The target is a lysozyme inhibitor from *Variovorax*, and the binder is a nanobody of 116 residues, numbered sequentially along the chain rather than by an antibody scheme.

Target sequence: MQKAWLKALGPRETDRWLVRREGPAPEPQWVTVDGTRYLLHAFCKPHDCHDNNAIALYDQGSGGIYGLVQRDGRNKLVGAPPPALAPQLERLWREQWRQKN

Starting nanobody sequence: EVQLVESGGGLVQAGGSLRLFCAASGFTVSNYAVAWLRQAPGKRREWVALIGSVGPLYYADSVKDRFTISRDNAKNTVSLQMNSLKPEDTAIYFCARVSEGYKLLWGQGTQVTVSS

The two are predicted to dock like this:
């Protein structure tokens, strides 16, 4: 999983909270998106979680990973998710980091 | 009733510009991901652009740097600015909201025709 995450982030990513996933992180949760089960990981930058956070969908079957990363308030998709998955990543990101009821 | 209504389509010459609007009712547009998709005759529907809660997240490679998705929270609308239009951009354009799960709520579509 860590190797797949580094690949999804790309070679230019050097921020430790992203690269090492250091910071507050709840236990991973199983989610099903369009018939595929993923392990949902979430984590954020210590002391700056509101504008620096991430989610990742890990597919245990393929070993692939897709994510949405917020850095300094700007959101970016990582791992080249299929277009149909992108809106689901945004929804899951909002549920995790913006609309906790 | 939750609804999306597209407008702003029409006939434009190649190289021209057009702006599409998606008016949302029954929900606050800034609380959802909203996308533009398009369907050309004889082709499957394809994703064009996506705007999330903090800004644009996706553009198809074929429209990158020519199209801009944006949101007007005061008017509860999402728009698609289309510049440098090509005949291959001819399609019915649909606005879609991401609902719970993976379901999309669709509008009726607006026709864009780009002539040479």
């Amino acid at each position: 999983m860590q190797k797949a995450w580094l690949k999804a982030l790309g070679p230019r990513e050097t921020d430790r909270w992203l690269v090492r996933r250091e910071g507050p992180a709840p236990e991973p949760q199983w989610v099903t998106v369009d018939g595929t089960r993923y392990l949902l990981h979430a984590f954020c930058k210590p002391h700056d979680c509101h504008d620096n956070n991430a989610i990742a969908l890990y597919d245990q079957g393929s070993g692939g990973i897709y994510g949405l990363v917020q850095r300094d308030g700007r959101n970016k998709l990582v791992g080249a998710p299929p277009p149909a998955l992108a809106p689901q990543l945004e929804r899951l990101w909002r549920e995790q980091w913006r609309q906790k009821n | 009733e939750v609804q999306l209504v597209e407008s702003g389509g029409g006939l434009v010459q190649a190289g021209g510009s057009l702006r599409l609007f998606c008016a949302a009712s029954g929900f606050t547009v800034s609380n959802y991901a909203v996308a533009w998709l398009r369907q050309a005759p004889g082709k499957r529907r394809e994703w064009v652009a996506l705007i999330g809660s903090v800004g644009p997240l996706y553009y198809a490679d074929s429209v990158k740097d020519r199209f801009t998705i944006s949101r007007d929270n005061a008017k509860n609308t999402v728009s698609l600015q289309m510049n440098s239009l090509k005949p291959e951009d001819t399609a019915i354009y649909f606005c879609a909201r991401v609902s719970e799960g993976y379901k999309l709520l669709w509008g009726q579509g607006t026709q864009v025709t780009v002539s040479s």

Every structure and every outcome described here is computed; none of the binding has been measured in an assay.

The first mutant carries asparagine 31 to aspartate. Asn31 lies in the nanobody's first complementarity-determining region (CDR1) and makes only marginal contact with the target's Arg94. Against the starting design, which serves as the first running best, predicted binding is much weaker, and the starting design is retained. The model no longer places the mutant with any confidence, so there are no new contacts to read. The contacts do not explain this result: a negative charge near an arginine might have been expected to help.

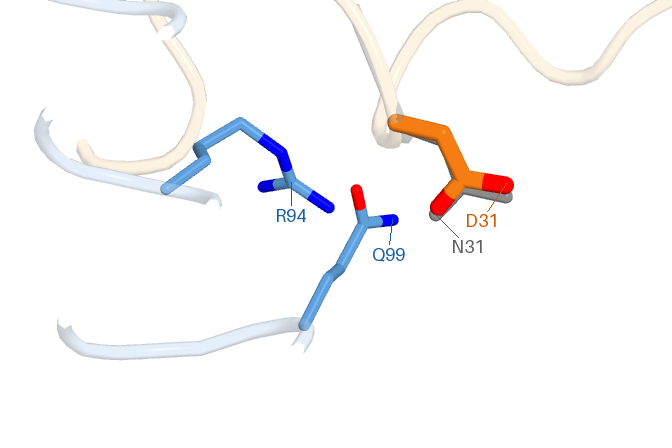
Close-up of asparagine 31 to aspartate, with the mutant laid onto the earlier design's pose; the old side chain is gray, the new one orange, and the target's Arg94 and Gln99 blue. The close-ups each come from a single predicted structure, whose polar contacts are dashed; the text counts only contacts that most of the models share.

In the next mutant, lysine 103 becomes leucine. Lys103 belongs to CDR3 of the nanobody and has no lasting contact with the target. The mutant comes out far behind in the prediction, and the starting design remains the running best. Once more the predicted complex is too uncertain to interpret. Since the lysine touches nothing consistently, the contacts offer no reason for so large a loss; they show only that a residue outside the contact list can still matter to the prediction.

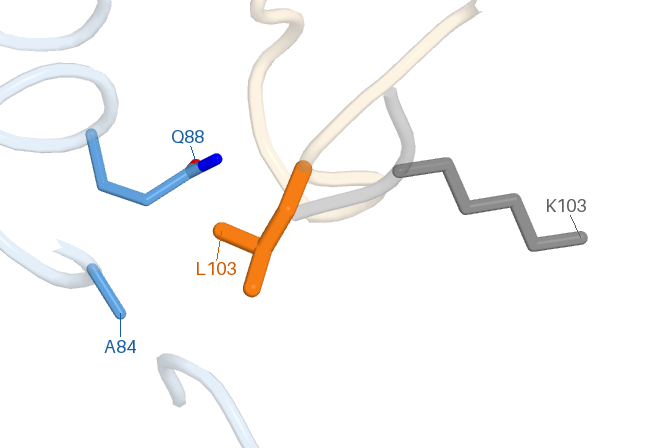
Close-up of lysine 103 to leucine, with the mutant laid onto the earlier design's pose and the target's Ala84 and Gln88 drawn.

The third mutant changes tyrosine 102 to lysine, also in CDR3. In the starting design the tyrosine ring rests against the target's Asp34 and Gln88. This mutant is expected to be a stronger binder, and it becomes the running best. Lys102 now lies against the target's Ala84, and the whole nanobody shifts on the surface. In the new pose the nanobody's Glu100 reaches the target's Pro87, Gln88 and Arg91, while Trp47 and Leu50 give up their contacts with Pro87. A likely reason is that the shift brings the negative Glu100 to the positive Arg91, a favorable pairing of charges.

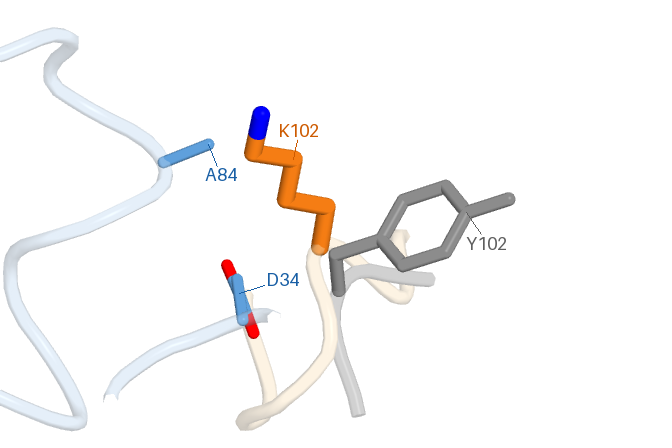
Close-up of tyrosine 102 to lysine, with the old binder laid onto the new pose and the target's Asp34 and Ala84 drawn.

The next mutation is valine 98 to proline, at the start of the same CDR3 stretch. Val98 packs against the target's Pro87. By the score the mutant is level with the running best, so the Lys102 design is kept. Pro98 still covers Pro87, but the pose moves again: the nanobody's Ala33 gains contact with Pro87 and Glu90, and Trp47 regains Pro87, whereas Glu100 loses Pro87, Gln88 and Arg91. The even result plausibly reflects this exchange, with nonpolar contact gained and a charged partner lost.

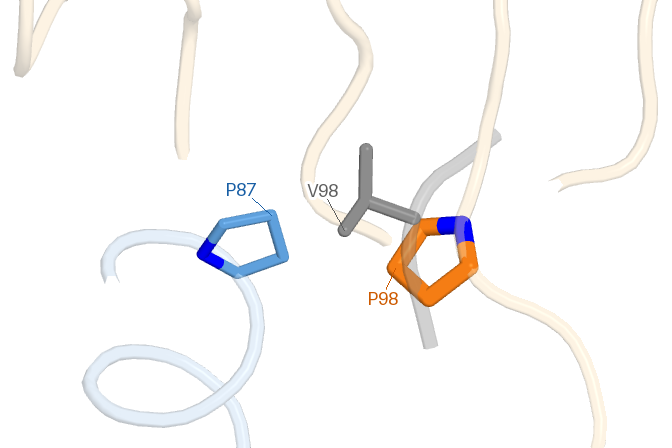
Close-up of valine 98 to proline, with the old binder laid onto the new pose and the target's Pro87 drawn.

Glutamate 100 to valine tests that charged residue directly. In the running best, Glu100 packs against the target's Pro87, Gln88 and Arg91 and forms a salt bridge with Arg91. Predicted binding is much weaker, and the running best stands. No reliable arrangement of the complex survives the change. Valine is shorter and uncharged, so it cannot replace the salt bridge, which probably accounts for at least part of the loss.

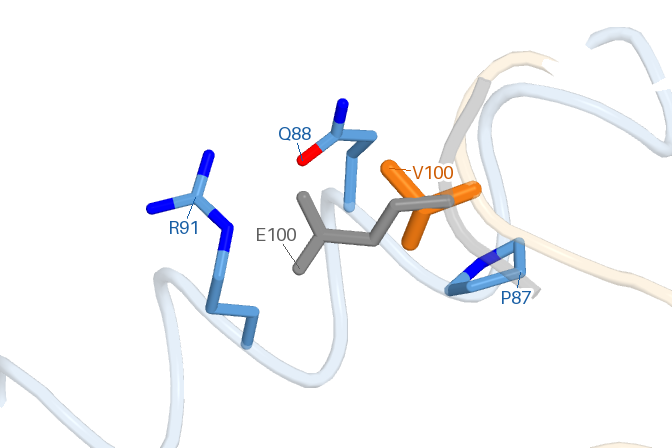
Close-up of glutamate 100 to valine, with the target's Pro87, Gln88 and Arg91 drawn.

One position earlier, serine 99 is changed to aspartate. Ser99 only grazes the target's Pro87. The mutant is superior by the score and becomes the running best, now carrying Asp99 together with Lys102. Asp99 itself touches Pro87 no more than the serine did. The visible gains lie elsewhere in the nanobody, where Ala33 comes to pack on Pro87 and Leu50 on Pro83. This added nonpolar contact may contribute, but the contacts do not show how the aspartate brings it about.

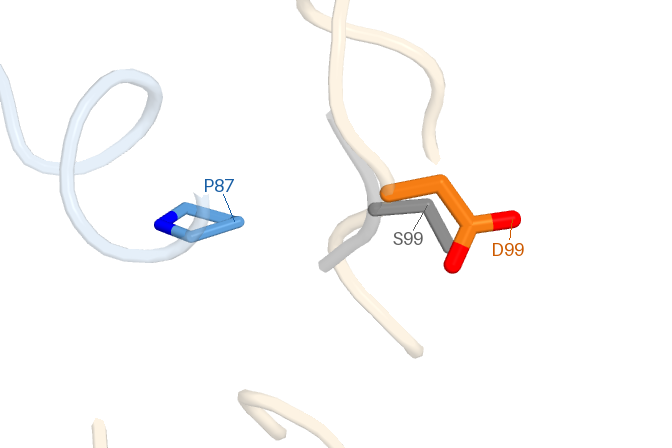
Close-up of serine 99 to aspartate, with the target's Pro87 drawn.

The mutation valine 54 to serine falls in CDR2, where Val54 packs against the target's Asn75. The mutant comes out far behind in the prediction, and the running best is unchanged. This is not for want of polar contacts: Ser54 hydrogen-bonds to the target's Asn75 and Glu90, its backbone also bonds to Glu90, and the backbones of the nanobody's Leu57 and the target's Leu77 pair as well. Yet Trp47 loses Ala84, Leu50 loses both Pro83 and Ala86, and the nanobody's Lys64 comes near the like-charged Lys76 of the target. The new hydrogen bonds apparently do not repay the lost nonpolar packing.

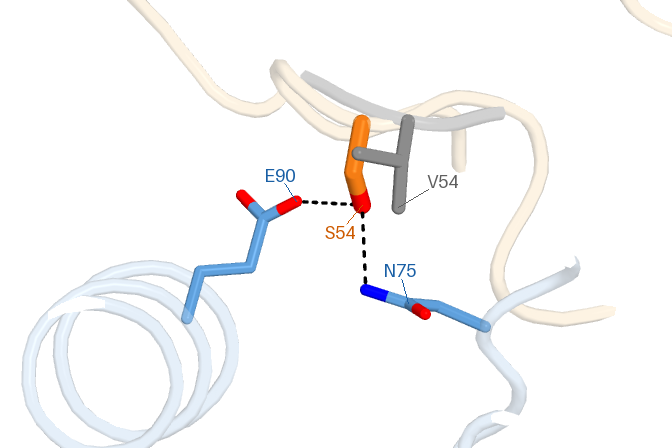
Close-up of valine 54 to serine, with the target's Asn75 and Glu90 drawn.

Next, leucine 57 becomes lysine. This CDR2 leucine packs against the target's Asn75, Leu77 and Glu90. The mutant is expected to be a much weaker binder, and the running best is kept. The prediction gives no dependable pose for it. Lysine could in principle attract Glu90, but it also puts a charge where a nonpolar side chain had met Leu77, and that cost seems to dominate.

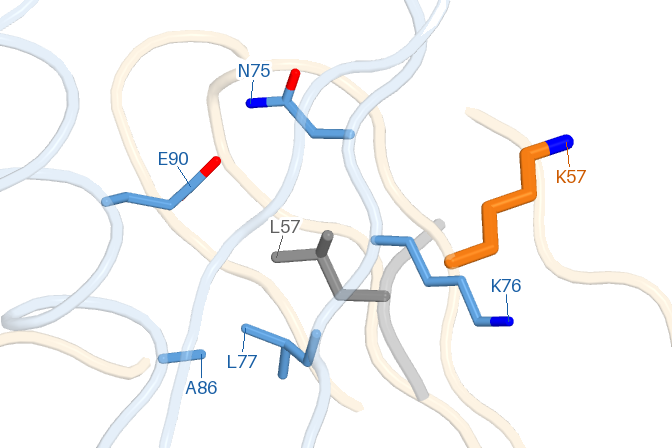
Close-up of leucine 57 to lysine, with the mutant laid onto the earlier design's pose and the target's Asn75, Lys76, Leu77, Ala86 and Glu90 drawn.

Glycine 52 to serine is a small change, again in CDR2. Gly52 has no side chain and comes only lightly against the target's Glu90. The mutant is far inferior by the score, so the running best carries forward. The modelled complex loses its definition, leaving no contacts to compare. Perhaps even serine's small side chain is too much bulk here, although the contacts alone cannot confirm it.

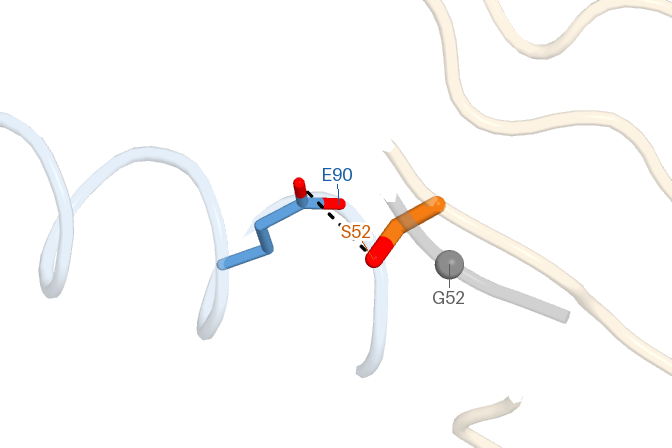
Close-up of glycine 52 to serine, with the target's Glu90 drawn.

Valine 98, still packed on the target's Pro87, is now changed to tyrosine. The mutant finishes about even with the running best in the prediction and does not replace it. Tyr98 packs on both Pro87 and Gln88 and hydrogen-bonds to Gln88. The pose shifts, adding a hydrogen bond from the backbone of the nanobody's Asn31 to the target's Arg94, contact between Ala33 and Glu90, and contact between Trp47 and Pro87. In return, Leu50 loses Pro83, and Glu100 loses Pro87 and Gln88. As with proline at this position, gains and losses appear to cancel.

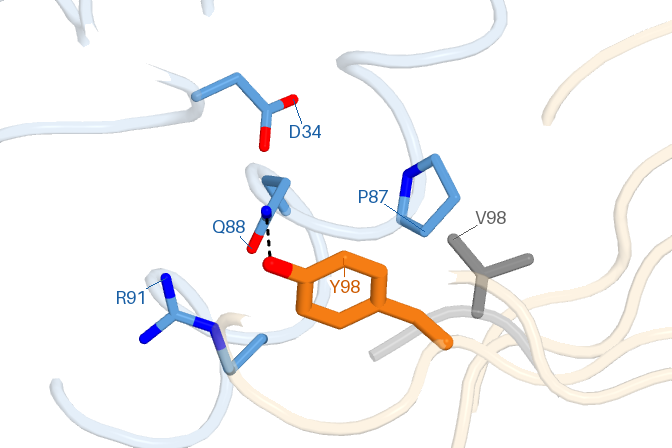
Close-up of valine 98 to tyrosine, with the old binder laid onto the new pose and the target's Asp34, Pro87, Gln88 and Arg91 drawn.

Glutamate 100 is varied again, this time to leucine. The residue replaced is the one that packs on the target's Pro87, Gln88 and Arg91 and holds the salt bridge to Arg91. Predicted binding is weaker, though the drop is not as severe as with valine, and the running best remains. Leu100 keeps its packing on Pro87 and Gln88 but loses Arg91, while Ala33 gives up Pro87 and Leu50 gives up Pro83. Leucine's larger nonpolar side chain may preserve some contact that valine cannot, but neither residue restores the charge pairing.

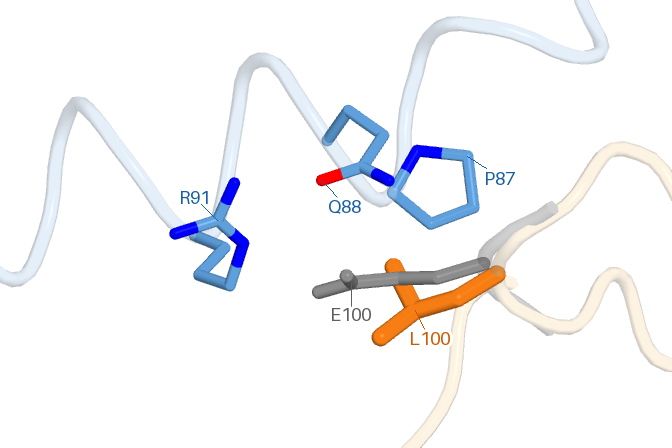
Close-up of glutamate 100 to leucine, with the target's Pro87, Gln88 and Arg91 drawn.

Leucine 57 to asparagine returns to the CDR2 residue that contacts the target's Asn75, Leu77 and Glu90. The mutant falls far behind in the prediction, and the running best is retained. Here too the pose cannot be trusted. Asparagine is uncharged, so charge alone does not explain the failures at this position; the shared feature of lysine and asparagine is the loss of a nonpolar side chain.

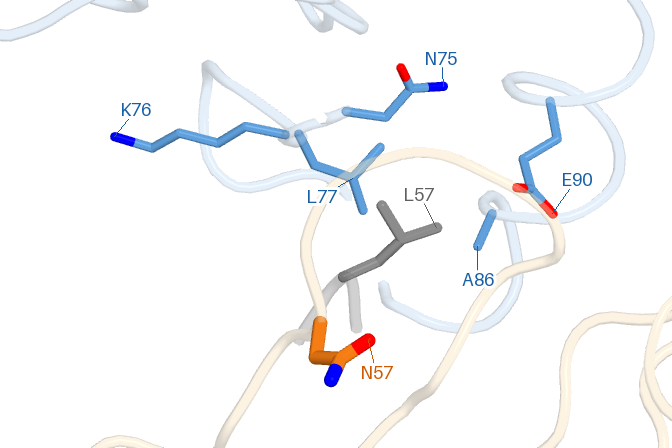
Close-up of leucine 57 to asparagine, with the mutant laid onto the earlier design's pose and the target's Asn75, Lys76, Leu77, Ala86 and Glu90 drawn.

The same leucine is then changed to methionine. The mutant is essentially equal to the running best by the score, and Leu57 stays. Met57 keeps the contacts with the target's Asn75, Leu77 and Glu90, adds Leu68, and forms a backbone-to-backbone hydrogen bond with Leu77; the nanobody's Lys102 loses its contact with Asp34. Methionine is nonpolar and similar in size to leucine, which probably explains why it is tolerated.

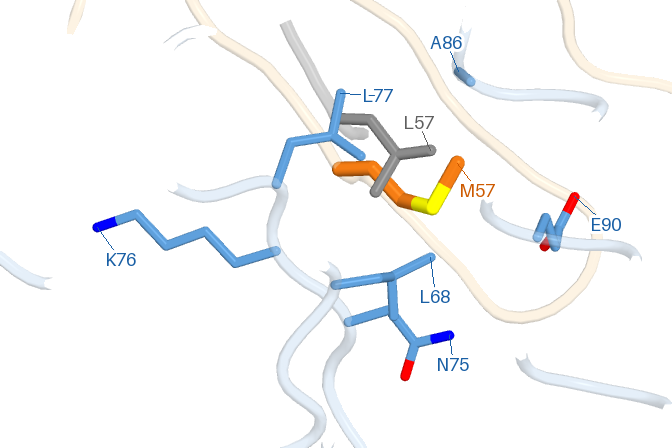
Close-up of leucine 57 to methionine, with the target's Leu68, Asn75, Lys76, Leu77, Ala86 and Glu90 drawn.

Tyrosine 58 to tryptophan alters the neighboring CDR2 residue, whose ring packs on the target's Pro83. Predicted binding is stronger, and the mutant becomes the running best. Trp58 packs on the same proline, with no other change in contacts. Tryptophan's larger aromatic surface probably covers the proline better.

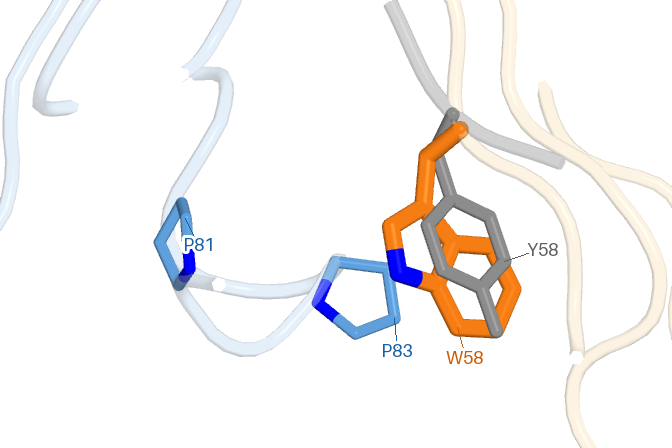
Close-up of tyrosine 58 to tryptophan, with the target's Pro81 and Pro83 drawn.

In the next mutant, proline 56 becomes valine. This CDR2 residue packs on the target's Leu68, Asn75, Lys76, Leu77 and Glu90. The mutant comes out ahead in the prediction and is carried forward as the running best. Val56 touches exactly the same five residues, so the contacts do not explain the gain; they show only that one nonpolar side chain has replaced another.

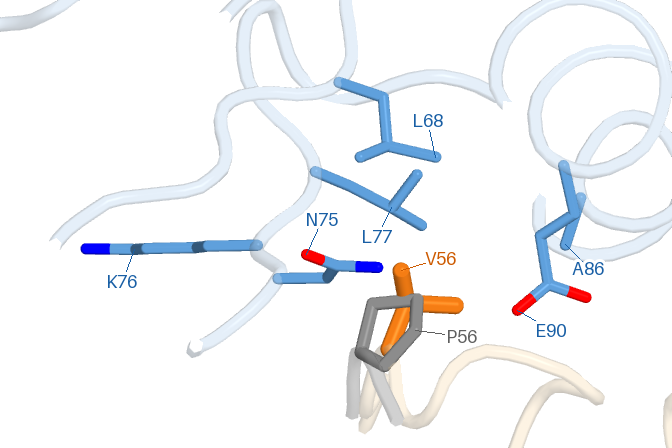
Close-up of proline 56 to valine, with the target's Leu68, Asn75, Lys76, Leu77, Ala86 and Glu90 drawn.

The last mutation is leucine 50 to glutamate. Leu50, in CDR2, packs on the target's Pro83 and Ala86. The mutant is expected to be a much weaker binder, and the running best stands. Its pose is not predicted with confidence. A negative charge is poorly suited to a nonpolar patch of proline and alanine, which is the likely reason.

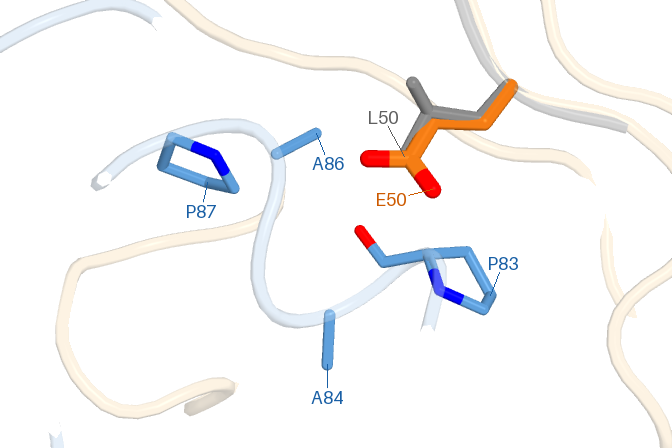
Close-up of leucine 50 to glutamate, with the mutant laid onto the earlier design's pose and the target's Pro83, Ala84, Ala86 and Pro87 drawn.

The overall best is therefore the design carrying Val56, Trp58, Asp99 and Lys102, which is predicted to bind far more strongly than the starting nanobody.

Final nanobody sequence: EVQLVESGGGLVQAGGSLRLFCAASGFTVSNYAVAWLRQAPGKRREWVALIGSVGVLWYADSVKDRFTISRDNAKNTVSLQMNSLKPEDTAIYFCARVDEGKKLLWGQGTQVTVSS

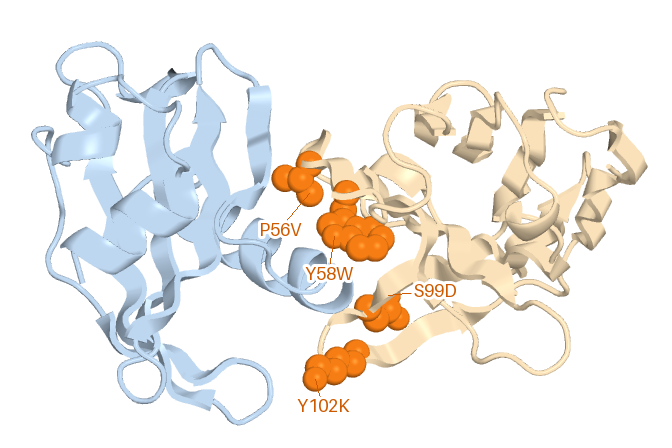
The whole final complex, with the target pale blue, the binder pale orange, and the side chains that differ from the start shown as orange spheres.

Taken together, the predictions favor a binder that meets this target with two nonpolar surfaces and a few well-placed polar groups. Around the target's Pro83, Ala84, Ala86 and Pro87, they favor nonpolar or aromatic side chains: Leu50, where glutamate fares badly, and a broad ring at position 58, with Trp47 and Ala33 contributing untested contacts. Position 98 also faces Pro87 but is permissive, since valine, proline and tyrosine score alike. Along the target's Leu68 and Asn75 to Leu77, positions 54, 56 and 57 favor nonpolar residues. Leucine and methionine are interchangeable at 57, whereas lysine and asparagine are not accepted, and serine at 54 is costly despite its hydrogen bonds.

Among the polar positions, Glu100 is best kept for its salt bridge to Arg91. Ser53, which hydrogen-bonds to Glu90 and Arg94 in the final model, is never varied, so its importance is only inferred. Lys102 and Asp99 are favored, but the reasons are less certain, because one comes with a shift in pose and the other barely touches the target. The predictions also advise against serine at Gly52, aspartate at Asn31 and leucine at Lys103, even though these residues make little or no contact themselves.